# Fitting a nanobody to the strands of a horse lipocalin

A tyrosine on a β-strand marks this site, offering a broad aromatic ring amid aliphatic and charged neighbors. The target is a lipocalin/cytosolic fatty-acid binding domain-containing protein from Equus, and the binder is a nanobody. All structures and binding effects described here are computed, not measured.

Target sequence: MKILLLTLVLGVVCADQEPQSETDYSLTPGEWYTTSIASDDTEKIQENGPLRGYSRRIECISNCSTVAITFYQKINGECRKYIVVGTSTKDDIYKVDFLGENYFQFIFKSSDSLVIYGENVDDEGKVTLVTELLAKEHSVSEQDYQKFKELTEEKGIPAENIEDIINTDDCPN

Starting nanobody: QVQLVESGGGLVQAGGSLRLSCAASGFLSSAYVLAWYRQAPGKEREWVAAILTHFDITKYADSVKGRFTISRDNAKNTVYLQMNSLKPEDTAVYYCYVKALGEYWGQGTQVTVSA

Predicted structure:
Amino acid sequence: MKILLLTLVLGVVCADQEPQSETDYSLTPGEWYTTSIASDDTEKIQENGPLRGYSRRIECISNCSTVAITFYQKINGECRKYIVVGTSTKDDIYKVDFLGENYFQFIFKSSDSLVIYGENVDDEGKVTLVTELLAKEHSVSEQDYQKFKELTEEKGIPAENIEDIINTDDCPN
Amino acid sequence: QVQLVESGGGLVQAGGSLRLSCAASGFLSSAYVLAWYRQAPGKEREWVAAILTHFDITKYADSVKGRFTISRDNAKNTVYLQMNSLKPEDTAVYYCYVKALGEYWGQGTQVTVSA
């Protein structure tokens, strides 16, 4: 019985049979740069948009039960630095306060990229959906970009709403 | 094409309860946001309650916290608003709202709370 279970696991695991899900990706802390963002409300992520964030760093505290996210918001060409602190709820969902309440998950990770899905609830109760593609090296592979598009559409955000923002990131390190 | 039909409004005494229903003509299980709004005479439409379906989180306006409960039944394609401890200030037309591939609004149902 033990040997049979080990044999099945090794055979299946070597074939990468573990299911991939939105909650199976662990956060990788470090320096992360936003390359692309998408939203169901494109005005919020266009130039001067309040949810157009330029990431710099994600830090874990207490085994990632708390995260600190450093990013810039750029308004009329001026970068404003924010550090927001969020706590994990059950199911690896994080909550942070920034222009209302935000709930988000890390839904994909590769060696060089990270995808975040989030929902912003403003003070009037309006909900905005956002996906973000983060990169270690200021760019991502075509494969990871196509994965970002797929995940964005899976969340119900049209791929035509993707903004490739890295070329507008002139904020300090 | 999604249609939303509210029901369950009416006249109720202060301190009473009402349950609003919003029947959808499909796609409720694919919605990202389910919500209720209300509009009192001469005022702007205001948010009351929402379900964030991806995270299964419910949220409420401060004016209704502890008194109102939003819920859904995907098998019946229906969103509910249970309104308890009603006040005259809750008098309004209540609108169902669904966000999926598009934004959809119901026609509204009148709730009147008498002193």

Numbering runs sequentially along each chain, without an antibody scheme. The tyrosine is target Y103, and the nanobody's CDR2 rests on it through L52, F55, I57 and K59. Each design is built on, and compared with, the current lead, initially the starting nanobody.

## The strand face and its helical edge

When L52Y and I57L are introduced in CDR2, the predicted complex is weaker. L52 touches target Y103, V121 and V127, whereas the tyrosine reaches only V127. L57 still meets Y103, but nanobody V33 and W47 lose their contacts, suggesting that the larger ring shifts the binder's seating.

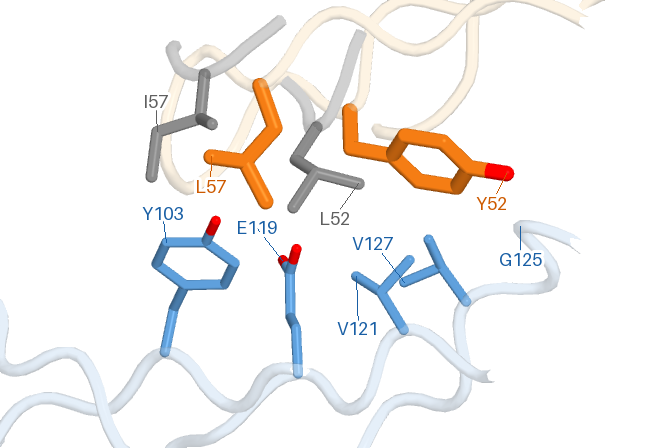
L52Y and I57L near target Y103, V121 and V127, with old side chains gray, new ones orange and target residues blue. The close-ups each come from a single predicted structure, whose polar contacts are dashed; the text counts only contacts that most of the models share.

The Y32E change in CDR1 seems to help predicted binding, and this design becomes the current lead. The tyrosine lies against target L129, the helix residue K155 and G156. Glutamate keeps the first two, while nanobody L101 takes over at G156. No salt bridge to K155 appears, so reduced bulk may matter as much as charge.

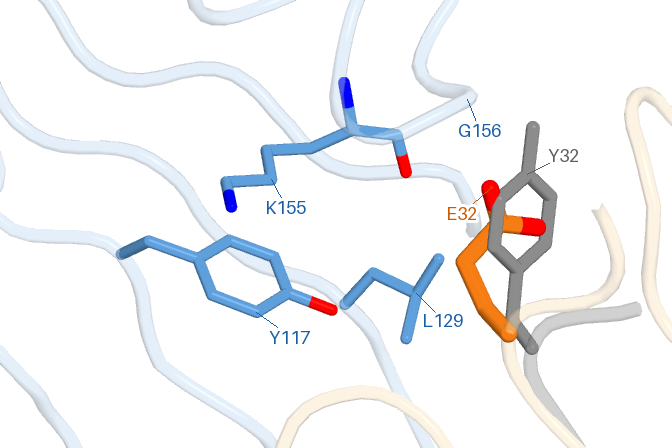
Y32E beside target L129, K155 and G156.

For the F55I variant in CDR2, the interface is predicted to bind far worse. In the current lead, the phenylalanine spreads across target I93, Y103, F104, Y117 and E119. With isoleucine, the nanobody finds no reliable placement. Hydrophobicity alone seems insufficient here, probably because a branched chain cannot cover the strands as a flat ring does.

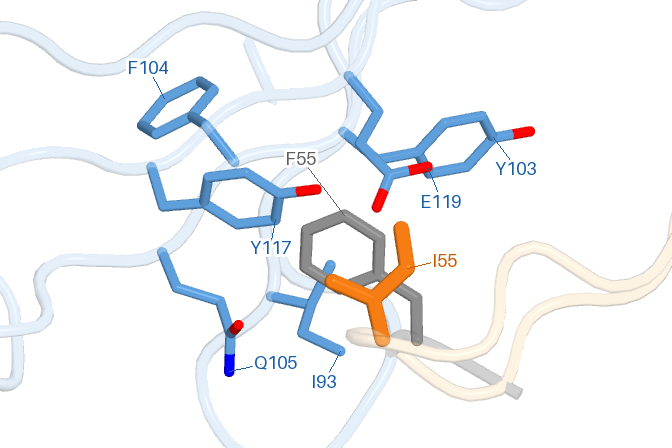
F55I among target I93, Y103, F104, Y117 and E119.

Next come I57L and K59Y in CDR2, with K99P in CDR3. Predicted affinity drops sharply. Nanobody K59 and K99 form salt bridges with target E101 and D40, respectively, and K99 also hydrogen-bonds to the backbone of target V127. Neither replacement carries a charge, and no dependable complex emerges, though the edits cannot be judged separately.

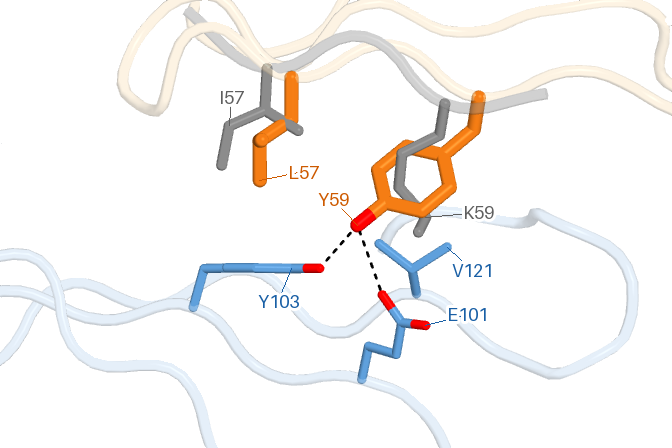
K59Y and I57L near target E101, Y103 and V121.

When L52S and I57F are introduced, the modelled complex is weaker. Serine trades leucine's hydrophobic contacts for a hydrogen bond to target E119, while F57 extends from Y103 to the vacated V121 and V127. Nanobody E32 also ends up near E119, and repulsion between these acids may add to the cost.

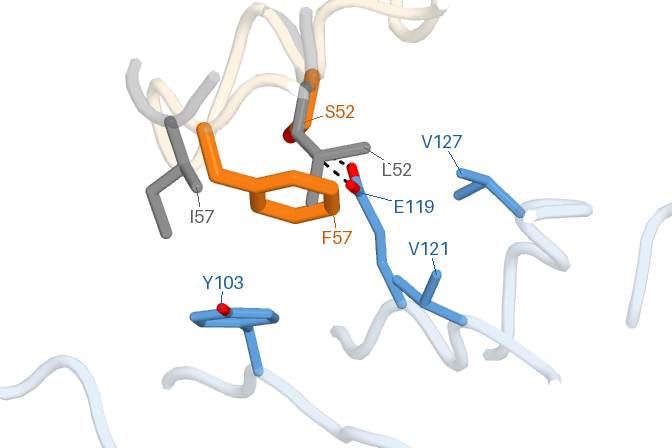
L52S and I57F near target Y103, E119, V121 and V127.

## CDR2 and the loops that flank it

Together, H54K, F55V and I57W seem to hurt predicted binding badly. They remove a histidine that hydrogen-bonds to target Q105 and K155, shrink the ring at 55 to a short branch, and add bulk beside target Y103. The resulting placement is too uncertain to interpret, although losing F55 alone could explain that.

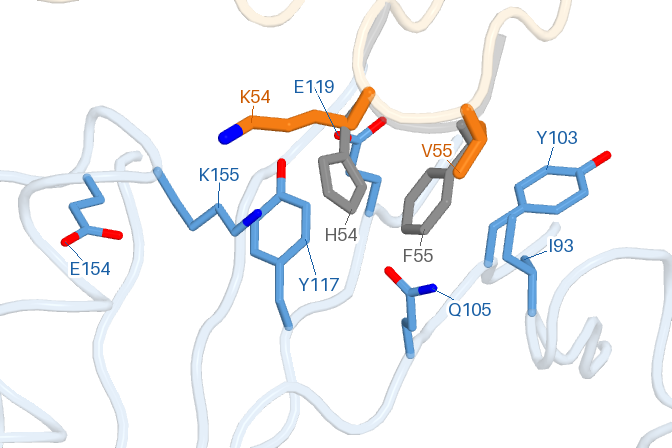
F55V and H54K, laid onto the current lead's pose, near target Y103, Q105, Y117 and K155.

For the variant with T53V in CDR2 and L101G in CDR3, the interface is predicted to bind better, and both edits enter the current lead. Position 53 makes no lasting target contact either way. Nanobody L101 rests on target G156, which the new glycine only grazes. The contacts do not explain the gain; a change in loop shape is one possibility.

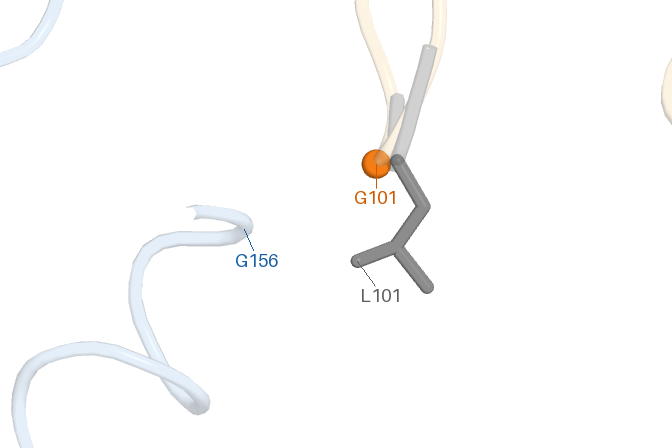
L101G beside target G156.

The next design combines L52Y, F55P and G101H. Predicted affinity is much worse, with no trustworthy binding arrangement. Proline removes the ring lying across target I93, Y103 and F104 and constrains the CDR2 backbone. The other edits add bulk near target V127 and G156, and their share is unknown.

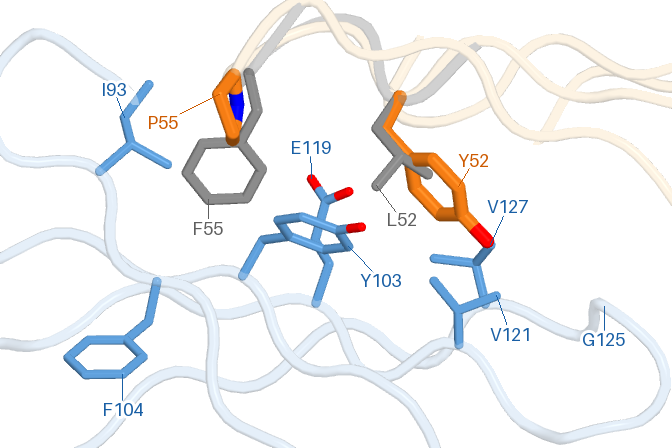
F55P and L52Y, laid onto the current lead's pose, near target I93, Y103, F104 and V127.

When E32F and V33L are introduced in CDR1, the predicted complex is weaker. F32 keeps target L129 but loses K155, and L33 meets V127 just as valine does. Nanobody H54 switches its hydrogen bonds to target Y117 and E119, and K99 loses its bond to the V127 backbone. The extra bulk may be displacing the neighboring loops.

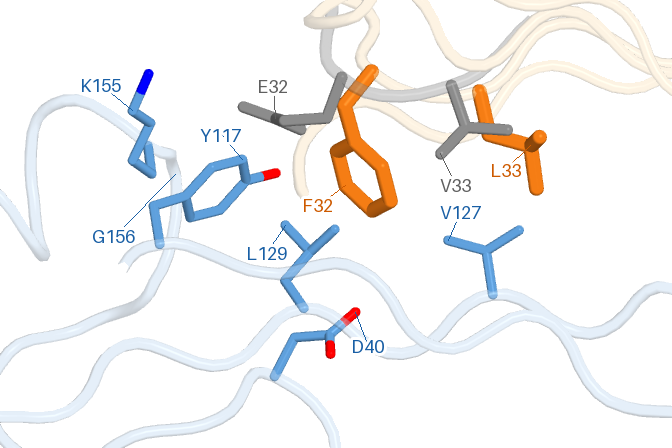
E32F and V33L near target V127, L129 and K155.

## The aromatic patch and the charges around it

The combined L52K, F55L and K99Y change seems to hurt greatly in the prediction, leaving no credible complex. It puts a charge where leucine meets target Y103, V121 and V127, removes the ring at 55, and takes away the salt bridge partner of target D40. Any of these could contribute.

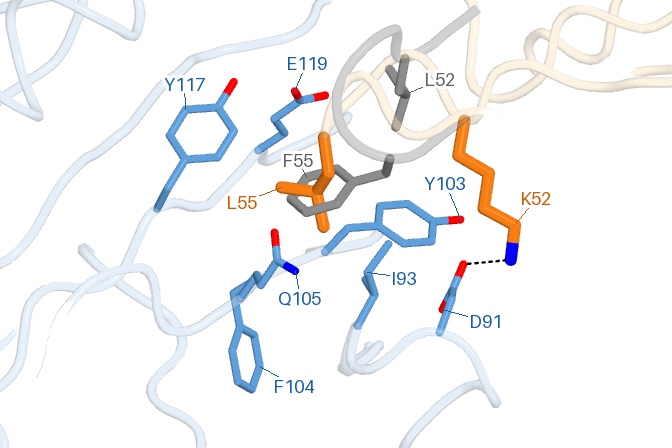
F55L and L52K near target I93, Y103, F104 and E119.

For the E32Q, V33R and F55L variant, the interface is predicted to bind far worse. Q32 keeps target L129 and hydrogen-bonds to the K155 backbone, while R33 stays on V127. L55 touches much the same patch as phenylalanine, exchanging F104 for Q105, but nanobody H54 loses its hydrogen bond to Q105 and K99 leaves L129. Touching similar residues need not mean fitting them equally well.

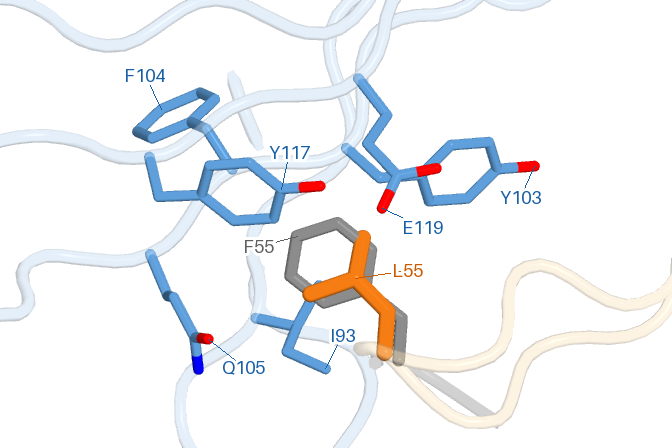
F55L among target I93, Y103, F104, Q105, Y117 and E119.

F55R, K59A and K99R follow. Predicted affinity falls steeply, and the nanobody has no well-defined position. Arginine could in principle pair with target E119 from position 55, or with D40 from 99. However, it is probably a poor substitute for a nonpolar ring over I93 and Y103, and alanine cannot bridge to target E101.

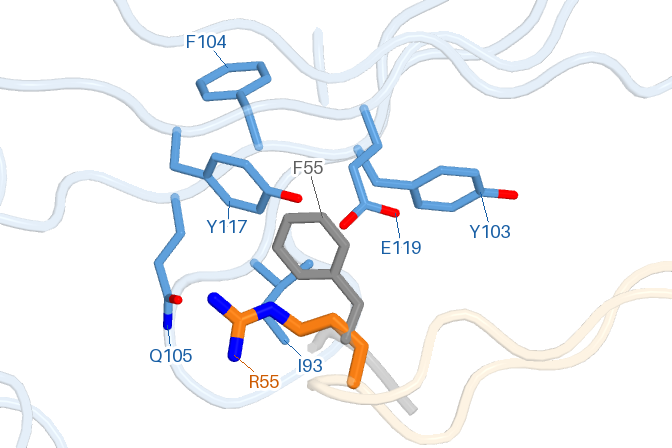
F55R, laid onto the current lead's pose, among target I93, Y103, Y117 and E119.

## CDR1 and its neighbors on the strands

When S30N and E32A in CDR1 are introduced with A100M in CDR3, the predicted complex is tighter, and all three join the current lead. Positions 30 and 100 have no persistent target contact before or after. A32 keeps target L129 and releases K155. Nanobody H54 now leans on K155 instead of hydrogen-bonding to it and Q105, while F55 gains Q105. No single edit can take the credit, but an acid at 32 appears dispensable.

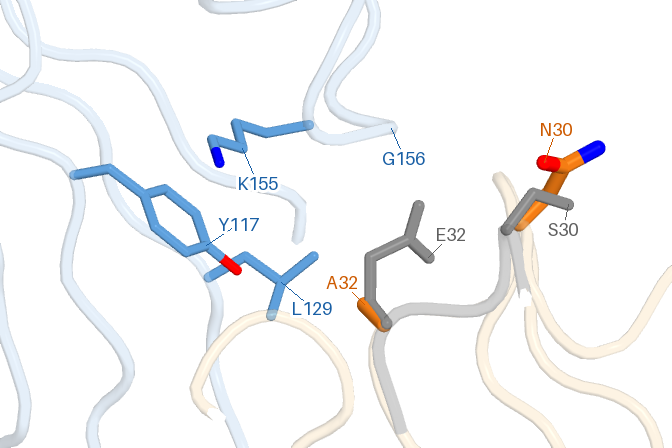
E32A and S30N near target Y117, L129 and K155.

The A32V, L52N and G101A combination seems to hurt predicted binding severely. Positions 32 and 101 keep their contacts, and nanobody D56 exchanges a backbone hydrogen bond with target K90 for a salt bridge. N52, like the earlier serine, bonds to target E119 and abandons Y103, V121 and V127. That lost hydrophobic cover is the likeliest cause.

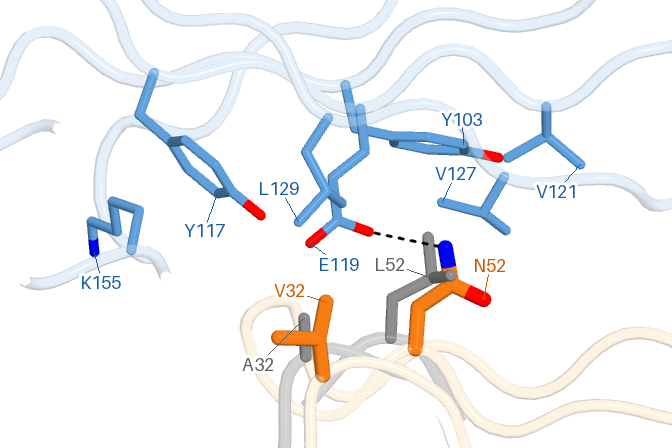
L52N and A32V near target Y103, E119, V121, V127 and L129.

For the L52I and F55M variant, the interface is predicted to bind far worse. I52 keeps target Y103 and meets E119, but loses both valines. M55 covers the phenylalanine's patch except E119, and nanobody K59 slips off Y103. Both replacements are hydrophobic, so shape probably matters at one or both positions.

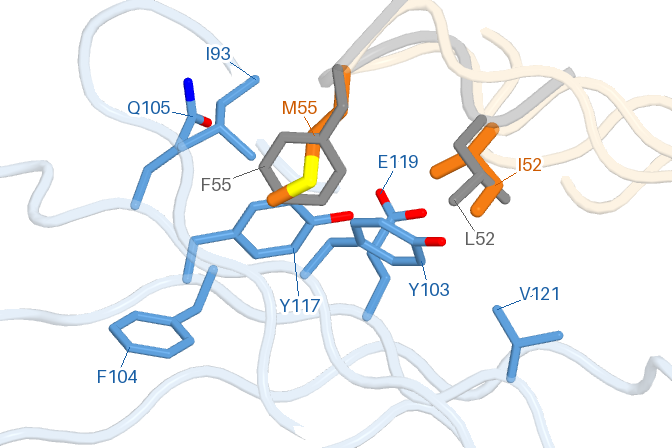
F55M and L52I near target I93, Y103, Y117, E119 and V121.

A32V is paired with F55N. Predicted affinity is greatly reduced, and no convincing complex forms. Valine enlarges the side chain facing target L129, while asparagine offers a small polar amide to the broad patch around I93 and Y103. The lost ring is the stronger suspect, given the result of F55I alone.

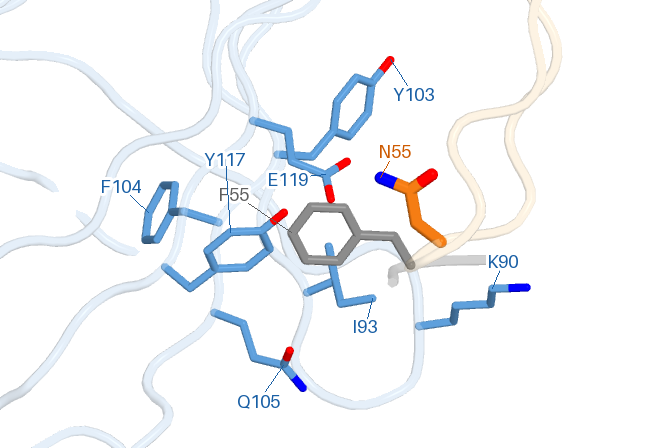
F55N among target I93, Y103, F104, Q105 and Y117.

## The whole interface

The best design overall carries S30N, Y32A, T53V, A100M and L101G. It is predicted to bind far better than the starting nanobody, with a confidently modelled interface.

Final nanobody: QVQLVESGGGLVQAGGSLRLSCAASGFLSNAAVLAWYRQAPGKEREWVAAILVHFDITKYADSVKGRFTISRDNAKNTVYLQMNSLKPEDTAVYYCYVKMGGEYWGQGTQVTVSA

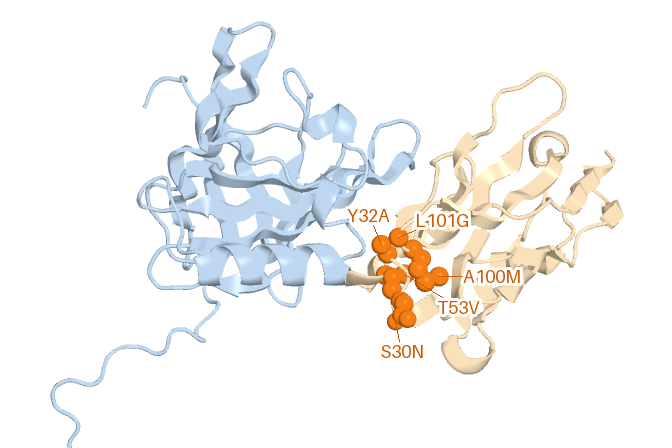
The final complex, with the target pale blue, the nanobody pale orange and side chains that differ from the start as orange spheres.

The predictions favor keeping the CDR2 core and tuning its surroundings. Nanobody position 55 calls for phenylalanine across target I93, Y103, F104, Q105, Y117 and E119. Every design replacing it fares far worse, although other aromatics are untested. Position 52 appears to need leucine spanning target Y103, V121 and V127, supported by nanobody I57 on Y103, V33 on V127 and H54 against Y117 and K155.

The favored designs also keep lysines at 59 and 99, opposite target E101 and D40, though neither is tested alone. At the edge, they have small side chains: alanine at 32 against target L129 and glycine at 101. The predictions argue against adding bulk at 32 and 33, removing the ring at 55, or trading the hydrophobic fit at 52 for a hydrogen bond.